Changing a nanobody against a DUF4406 domain-containing protein from Megasphaera

Target: MKKKRLFYVSHPYGGNPENEKAVQDIIDEMSGRKLRPNSFIFMPFGDDSKFVSPIHILGSLYDAIPYIDGLDLCLSLLRRCDGIILCGDWQHSRGCMAEYGYAKASGIPVFFFPREA

Starting nanobody, numbered sequentially along the chain: QVQLVESGGGLVQAGGSLRLSCAASRRDSSLAVMAWFRQAPGKEREFVAKIIWRSGTTTYGDSVKGRFTISRDNAEYLVYLQMDSLKPEDTAVYYCAALYVYTDGGETYFSNYWGQGTQVTVSS

Backbone model:
Amino acid sequence: MKKKRLFYVSHPYGGNPENEKAVQDIIDEMSGRKLRPNSFIFMPFGDDSKFVSPIHILGSLYDAIPYIDGLDLCLSLLRRCDGIILCGDWQHSRGCMAEYGYAKASGIPVFFFPREA
Amino acid sequence: QVQLVESGGGLVQAGGSLRLSCAASRRDSSLAVMAWFRQAPGKEREFVAKIIWRSGTTTYGDSVKGRFTISRDNAEYLVYLQMDSLKPEDTAVYYCAALYVYTDGGETYFSNYWGQGTQVTVSS
């Protein structure tokens, strides 16, 4: 019986609905629920993988709690994941960089969402 | 860099068959997925079939299930698309695609490559 894997999707958010949609599109693509012309064959995680994001945890609470409490929640989720997938303009996002640093320090495997060659 | 070379396209009557081939120039264990896509004039590129290289697990687009079969020659790094019961609606440029997966220092990178395409024309 194949063990299910859980991946943390790290994407800039900033309380922006456009980022929320972008994350959902990425998750749908990786889950096989949405076929996109240029990227859907490049997610070799398999149909038994699940994906979560901090946007799904924080959602409407983004501005309602202190930053450090939000970060603590996101990192608590990340530490339970089998890997982190860095998406979007993550290098210019404070949250994504914190999550990346945490993953590197903790030995959590890091995956970079594919870009076209 | 990786080159993908498609062959086997052409003109065929409706109800006929064709077999496409694609060779990957980089032949090592980093090859993870090979796939076929197609694009008809004026339409978006459409997923046709994929194969997970190491396991041989296959997945098909709804429009081709039961008619098309993807397979591989693991040793020669060749992927095939057997197209049976062809319809005029299958007319398109067919593209081979490959995903390579590279891990270094606990970080995994994905590299995508596309072939130049081969024309398949199905006449009524």
């Amino acid at each position: 019986m194949k063990k299910k894997r859980l991946f943390y999707v790290s994407h800039p958010y900033g309380g922006n609905p456009e980022n929320e949609k972008a994350v959902q599109d990425i998750i749908d693509e990786m889950s096989g629920r949405k076929l996109r012309p240029n990227s859907f064959i490049f997610m070799p995680f398999g149909d038994d993988s699940k994906f979560v994001s901090p946007i799904h945890i924080l959602g409407s609470l983004y501005d309602a709690i202190p930053y450090i409490d939000g970060l603590d929640l996101c990192l608590s989720l990340l530490r339970r994941c089998d890997g982190i997938i860095l998406c979007g303009d993550w290098q210019h996002s404070r949250g994504c960089m914190a999550e990346y640093g945490y993953a590197k320090a903790s030995g959590i495997p890091v995956f970079f969402f594919p870009r076209e060659a | 860099q990786v080159q993908l070379v498609e062959s086997g396209g052409g003109l065929v009557q409706a109800g006929g068959s064709l077999r496409l081939s694609c060779a990957a120039s980089r032949r090592d264990s980093s090859l993870a997925v090979m796939a076929w896509f197609r694009q008809a004039p004026g339409k978006e590129r459409e997923f046709v079939a994929k194969i997970i290289w190491r396991s041989g697990t296959t997945t098909y687009g709804d429009s081709v299930k039961g008619r098309f079969t993807i397979s591989r020659d693991n040793a020669e790094y060749l992927v095939y698309l057997q197209m049976d019961s062809l319809k005029p609606e299958d007319t398109a440029v067919y593209y081979c695609a490959a995903l390579y997966v590279y891990t270094d220092g606990g970080e995994t990178y994905f590299s995508n490559y596309w072939g130049q395409g081969t024309q398949v024309t199905v006449s009524s």

All structures and binding effects described here are computed predictions, not laboratory measurements.

Design 1. L99Y+F110Y+Y113K alters CDR3 of the starting binder, our first reference. L99 grazes target F42, M43 and P44, F110 nestles against target P44, F45, F111, F112 and P114, and Y113 has no stable partner. Once these changes are introduced, the predicted interaction weakens sharply. No reliable placement emerges, so the reference stays. Adding a hydroxyl at 110 may be costly in such nonpolar surroundings.

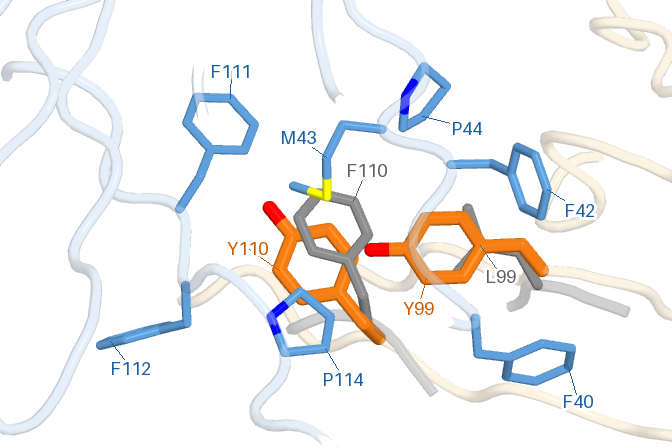
Binder changes F110Y and L99Y near target F42, P44 and F111, with old side chains gray, new ones orange and target residues blue. Here and below, any dashes link polar atoms that lie close in one sampled model; some don't hold up in repeat predictions, and the text doesn't count them.

Design 2. In V33L+G105Q+E107W, V33 of CDR1 brushes target P44 and G105 makes a backbone hydrogen bond to target K104. E107 hydrogen-bonds to target Y100 and forms a salt bridge with K104. The changes render the binder much less potent in the prediction and are dropped. The binding arrangement is uncertain, but tryptophan cannot replace the negative charge facing K104, a plausible cost.

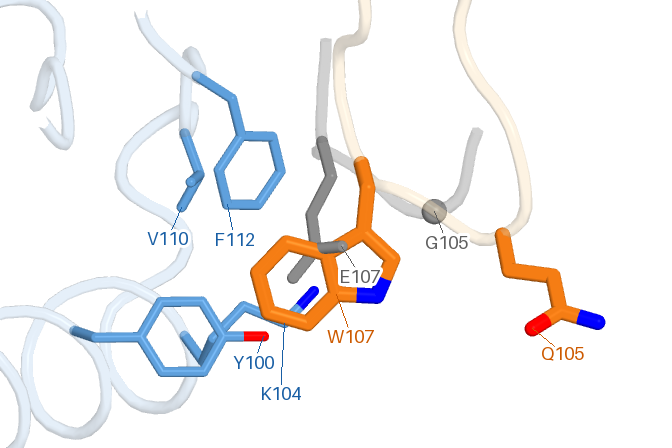
E107W and G105Q, overlaid on the earlier pose, near target Y100 and K104.

Design 3. L99W+G106H+F110I replaces the lightly engaged L99, the nonpolar contact F110, and G106, whose backbone pairs with target V110. What this does to predicted binding is weaken it, and the reference holds. Without a trustworthy pose, we can only suspect that isoleucine covers less surface than the ring at 110, or that tryptophan crowds position 99.

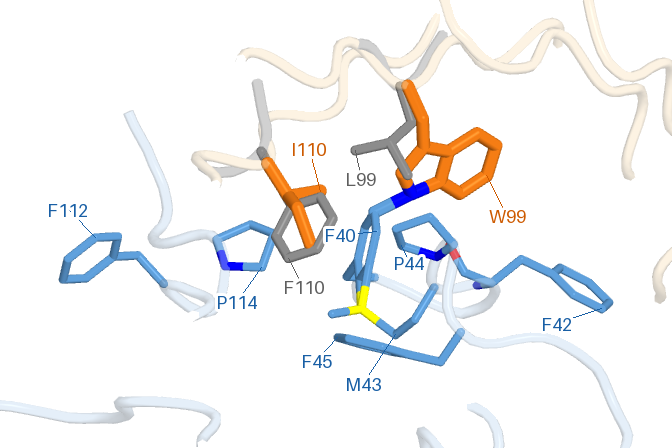
F110I and L99W beside target F42, P44 and F112.

Design 4. L99W+G106W+Y109P again changes L99, near target F42, and G106, paired with target V110, along with Y109, which rests on target F112. Once they are introduced, the modelled interaction weakens, so none is kept. The complex is not placed with confidence. Proline removes both an aromatic ring and a backbone NH, which could unsettle this stretch of CDR3.

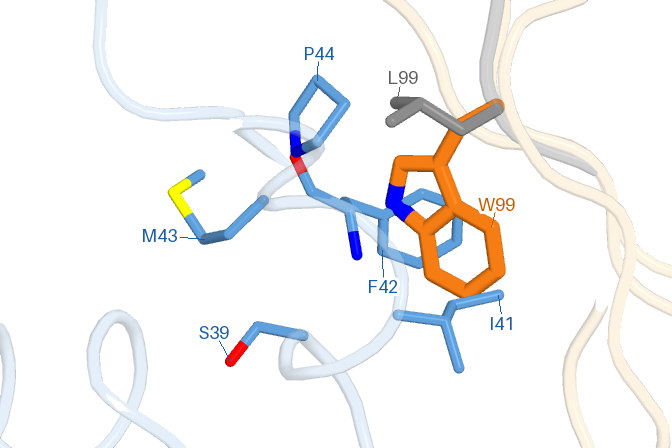
L99W, overlaid on the earlier pose, near target I41, F42 and M43.

Design 5. L99Q+T103I+G106R changes L99, at the fringe of target residues 42–44, T103, which has no lasting contact, and G106, the backbone partner of target V110. The set renders the binder more potent in the prediction and becomes the reference.

Q99 lies against target F40 and F42 and hydrogen-bonds to the F42 backbone. R106 keeps the V110 pairing and adds a hydrogen bond to the backbone of target G107, while I103 stays unengaged. Binder V33 now meets target F40 and F42, and binder R45 bonds to target N38, although binder G105 loses its bond to K104. Polar side chains reaching exposed backbone probably help, but their shares cannot be separated.

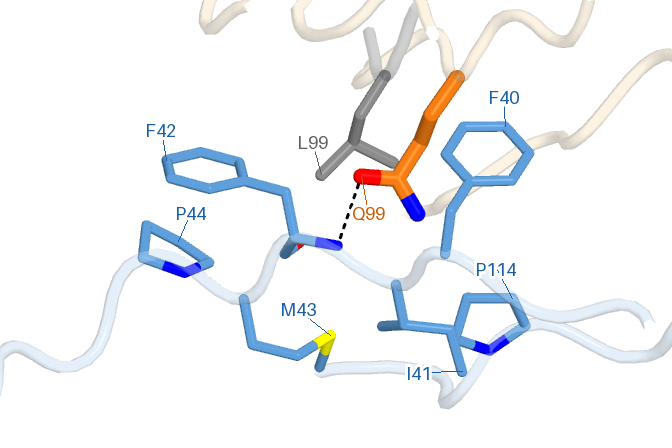
L99Q among target F40, F42 and P44.

Design 6. R106Y+T108V+F110M concerns R106, bonded to target G107, T108, which pairs with the backbone of target V110 and F112 and leans on F111, and F110, now against target M43, P44, F111 and P114. What the trio does to computed binding is weaken it, and design 5 remains the reference. V108 preserves threonine's contacts, but Y106 gives up the G107 hydrogen bond while gaining contact with target P109, and M110 loses M43 and P44. Either loss could account for the decline.

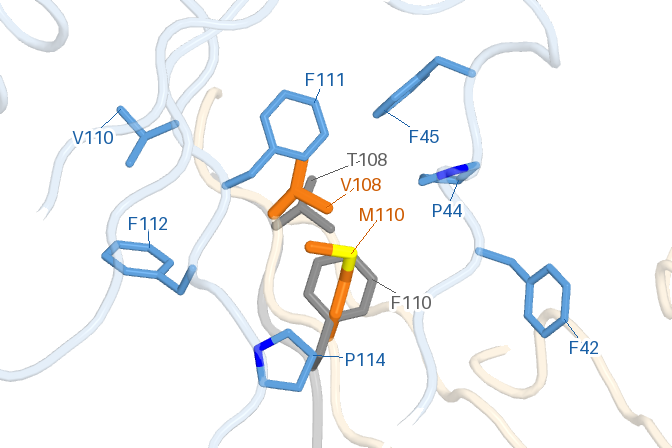
F110M and T108V near target P44, F111 and P114.

Design 7. A32Y+E107Q+F110D replaces A32, a CDR1 contact with target F42, E107, the charged partner of target K104, and F110, which lies on target P44 and F111. Once these are in place, the predicted interaction weakens greatly, and they are discarded. No dependable pose results. Neutralizing the salt bridge and placing a carboxylate on a nonpolar patch are both likely penalties.

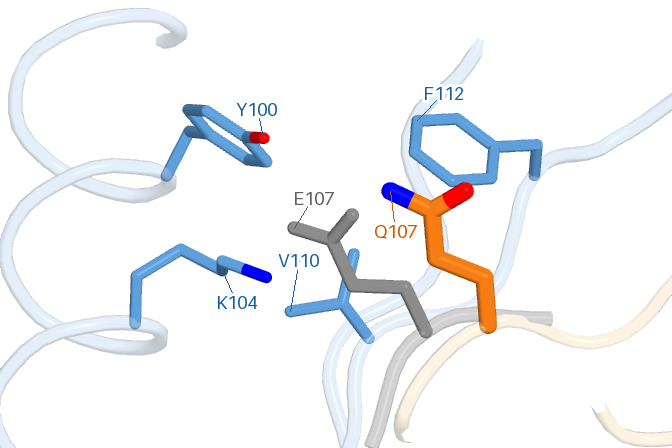
E107Q near target Y100, K104 and F112.

Design 8. T108S+Y109V+F110L shrinks neighboring CDR3 side chains that touch target F111, F112 and the patch around P44, respectively. This renders the binder far less potent by prediction, leaving the reference unchanged. Its placement is unresolved, but the smaller side chains presumably bury too little of the target's aromatic strand.

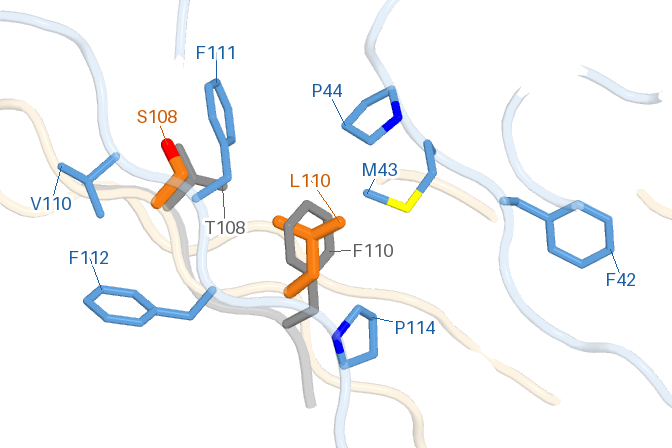
F110L and T108S beside target P44, F111 and F112.

Design 9. R106E+T108M+Y109W changes the residues that meet target G107, F111 and F112, respectively. What this is expected to do to binding is weaken it severely, so it is set aside. The prediction settles on no clear pose. Glutamate cannot donate arginine's hydrogen bond, and the larger residues at 108 and 109 may disturb the backbone pairing.

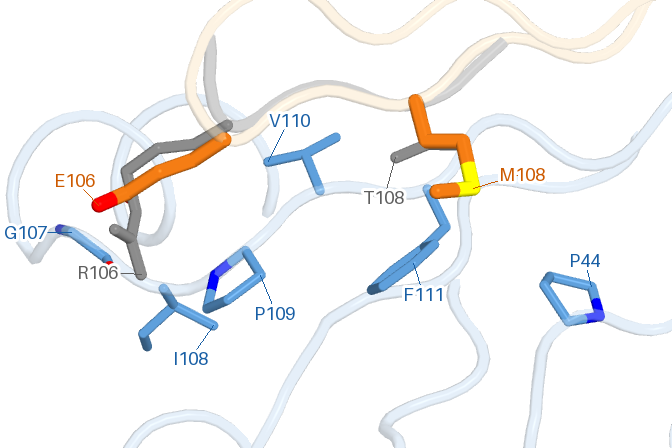
T108M and R106E near target G107, V110 and F111.

Design 10. In I52R+Y102E+T108V, I52 of CDR2 sits against target F42, Y102 has no consistent partner, and T108 runs along target residues 110–112. Once the changes are introduced, the modelled interaction weakens, and the reference stands. V108 again keeps its contacts and E102 makes none. R52 leaves F42 and only skims target M43, F45 and D47, while binder V33 loses target F40 and binder R45 loses target N38. Disrupted nonpolar contact around F42 is a likely cause.

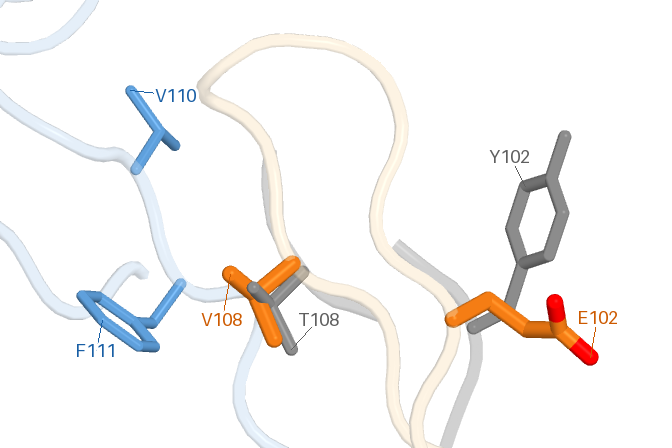
T108V and Y102E with target V110 and F111.

Design 11. R54K+Y102E+S111T changes R54 in CDR2 and Y102 and S111 in CDR3, none of which touches the target steadily. The combination renders the binder far more potent in the prediction and becomes the reference.

K54 and E102 remain unengaged, and T111 only brushes target R115 and A117. However, its neighbors F110 and N112 gain backbone hydrogen bonds with target R115. Binder E107 also settles against target Y100, while the bond from binder R45 to target N38 disappears. Threonine favors extended backbone and may help align CDR3 with the target's tail, though no design isolates it.

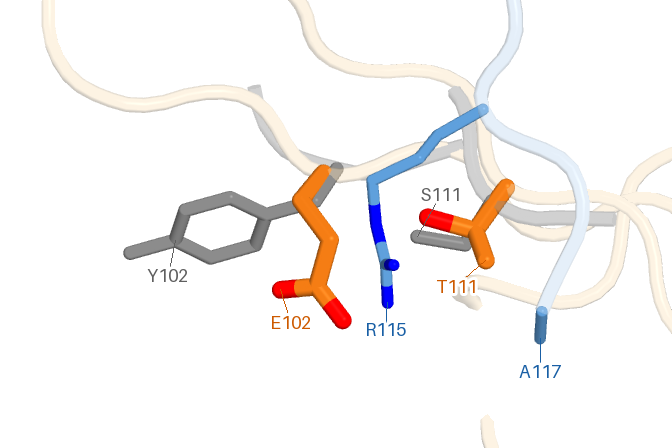
S111T and Y102E with target R115 and A117.

Design 12. R106N+F110V+N112E replaces R106, bonded to target G107, F110, set against target P44 and F111, and N112, which hydrogen-bonds to target E116 and the backbone of F40, R115 and A117. What this does to predicted binding is weaken it drastically, so design 11 stays the reference. No credible pose is found. Glutamate at 112 could repel E116, and the shorter residues at 106 and 110 may fall short of their partners.

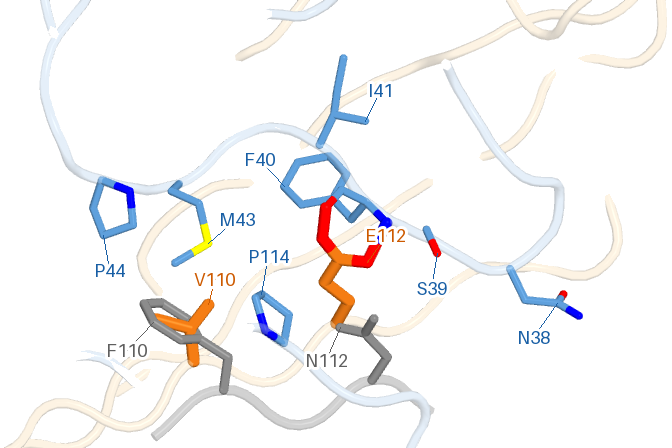
N112E and F110V near target F40, P44 and P114.

Design 13. R106W+E107H+T111Q alters R106 at target G107, E107 at target Y100 and K104, and T111 at the edge of the target's tail. Once these are introduced, the computed interaction weakens substantially, and they are rejected. The geometry is uncertain, but histidine, like the earlier replacements at 107, offers K104 no negative charge.

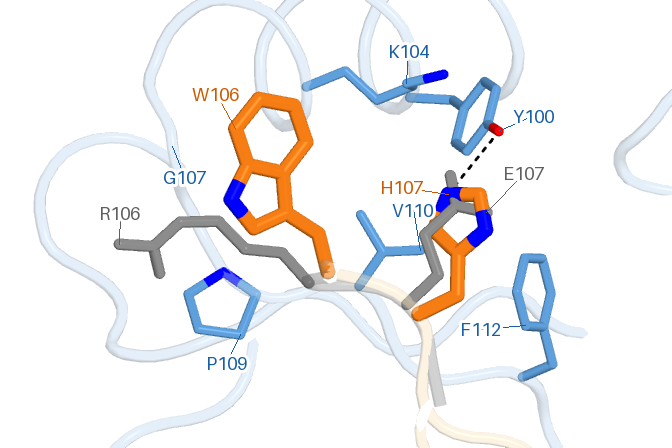
E107H and R106W near target Y100, K104 and G107.

Design 14. Q99Y+R106M+E107P replaces side chains that hydrogen-bond to target F42, G107 and Y100, respectively. This renders the binder much less potent in the model, and the reference is retained. No pose can be trusted. The replacements probably forfeit those bonds along with the K104 salt bridge, and proline also constrains the backbone.

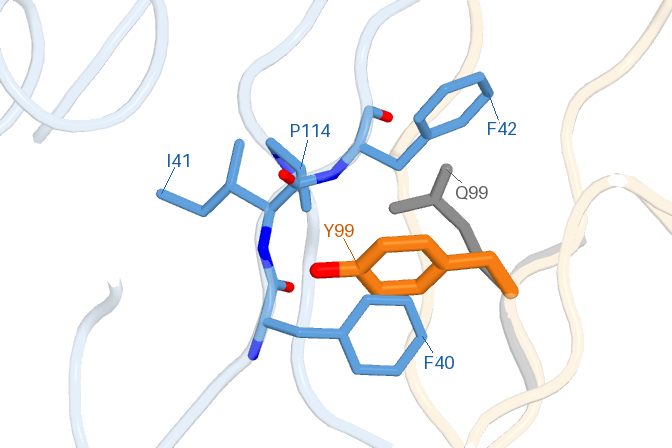
Q99Y, overlaid on the earlier pose, near target F40 and F42.

Design 15. I52E+K54R+T111Y changes I52, against target F42, the unengaged K54, and T111, lightly touching target R115 and A117. What the set does to predicted binding is weaken it greatly, so it is not carried forward. None of the new residues holds a contact. Binder F110 and N112 lose their backbone bonds to target R115, and N112 loses its bond to E116. Losing F42 contact and loosening the tail pairing probably both matter.

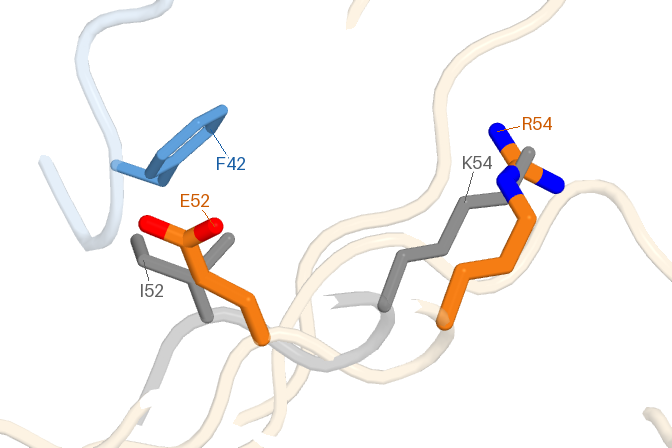
I52E and K54R with target F42.

Design 16. In V33L+A98F+Q99I, V33 and Q99 both contact target F40 and F42, Q99 also bonds to the F42 backbone, and A98 grazes F40. Once the changes are introduced, the predicted interaction weakens sharply, and the reference stays. I99 keeps only F40, L33 merely brushes target M43, and F98 gains nothing. Binder F110 picks up target F45, but binder E44, I52 and N112 lose their holds on target P37, F42 and F40, respectively. Extra bulk and the missing amide seem to displace this target loop.

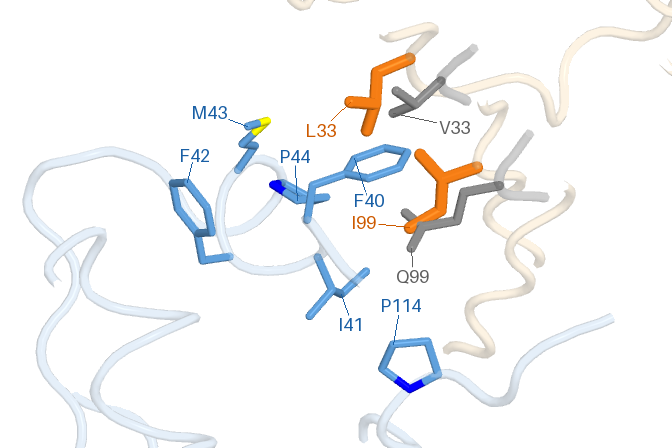
Q99I and V33L near target F40, F42 and M43.

The best design overall is design 11, carrying R54K+L99Q+Y102E+T103I+G106R+S111T. It is predicted to bind far better than the start, with a confidently modelled interface.

Final sequence: QVQLVESGGGLVQAGGSLRLSCAASRRDSSLAVMAWFRQAPGKEREFVAKIIWKSGTTTYGDSVKGRFTISRDNAEYLVYLQMDSLKPEDTAVYYCAAQYVEIDGRETYFTNYWGQGTQVTVSS

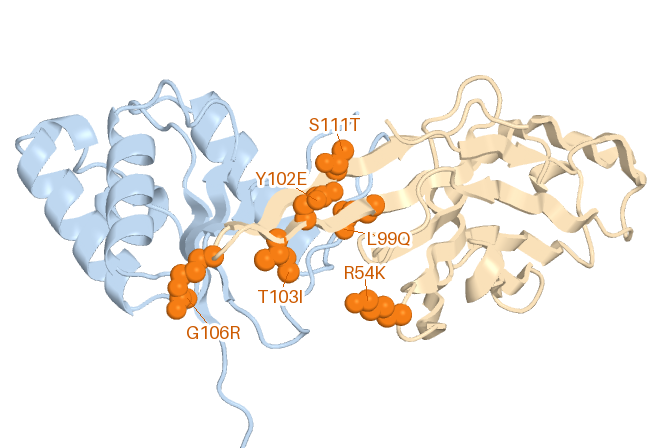
The whole final complex, with the target pale blue, the binder pale orange and side chains that differ from the start as orange spheres.

The predictions favor a CDR3 that pairs its backbone with the target's 110–112 strand and continues along the tail to R115 and A117. On the binder, they favor arginine at 106 to reach target G107, glutamate at 107 for target Y100 and K104, and threonine at 108. Aromatic residues suit 109 and 110, with phenylalanine at 110 covering target M43, P44, F111 and P114. Threonine at 111 and asparagine at 112 accompany the tail pairing.

Around target F40 and F42, the predictions favor compact nonpolar residues at binder 33 and 52, framework aromatics F37 and W114 against F40, and glutamine at 99 to bond with the F42 backbone. They disfavor charge at 52, bulky rings at 99, losing the acid at 107, replacing F110 and proline in the pairing stretch. Because every design combines changes, these preferences for individual positions remain inferences.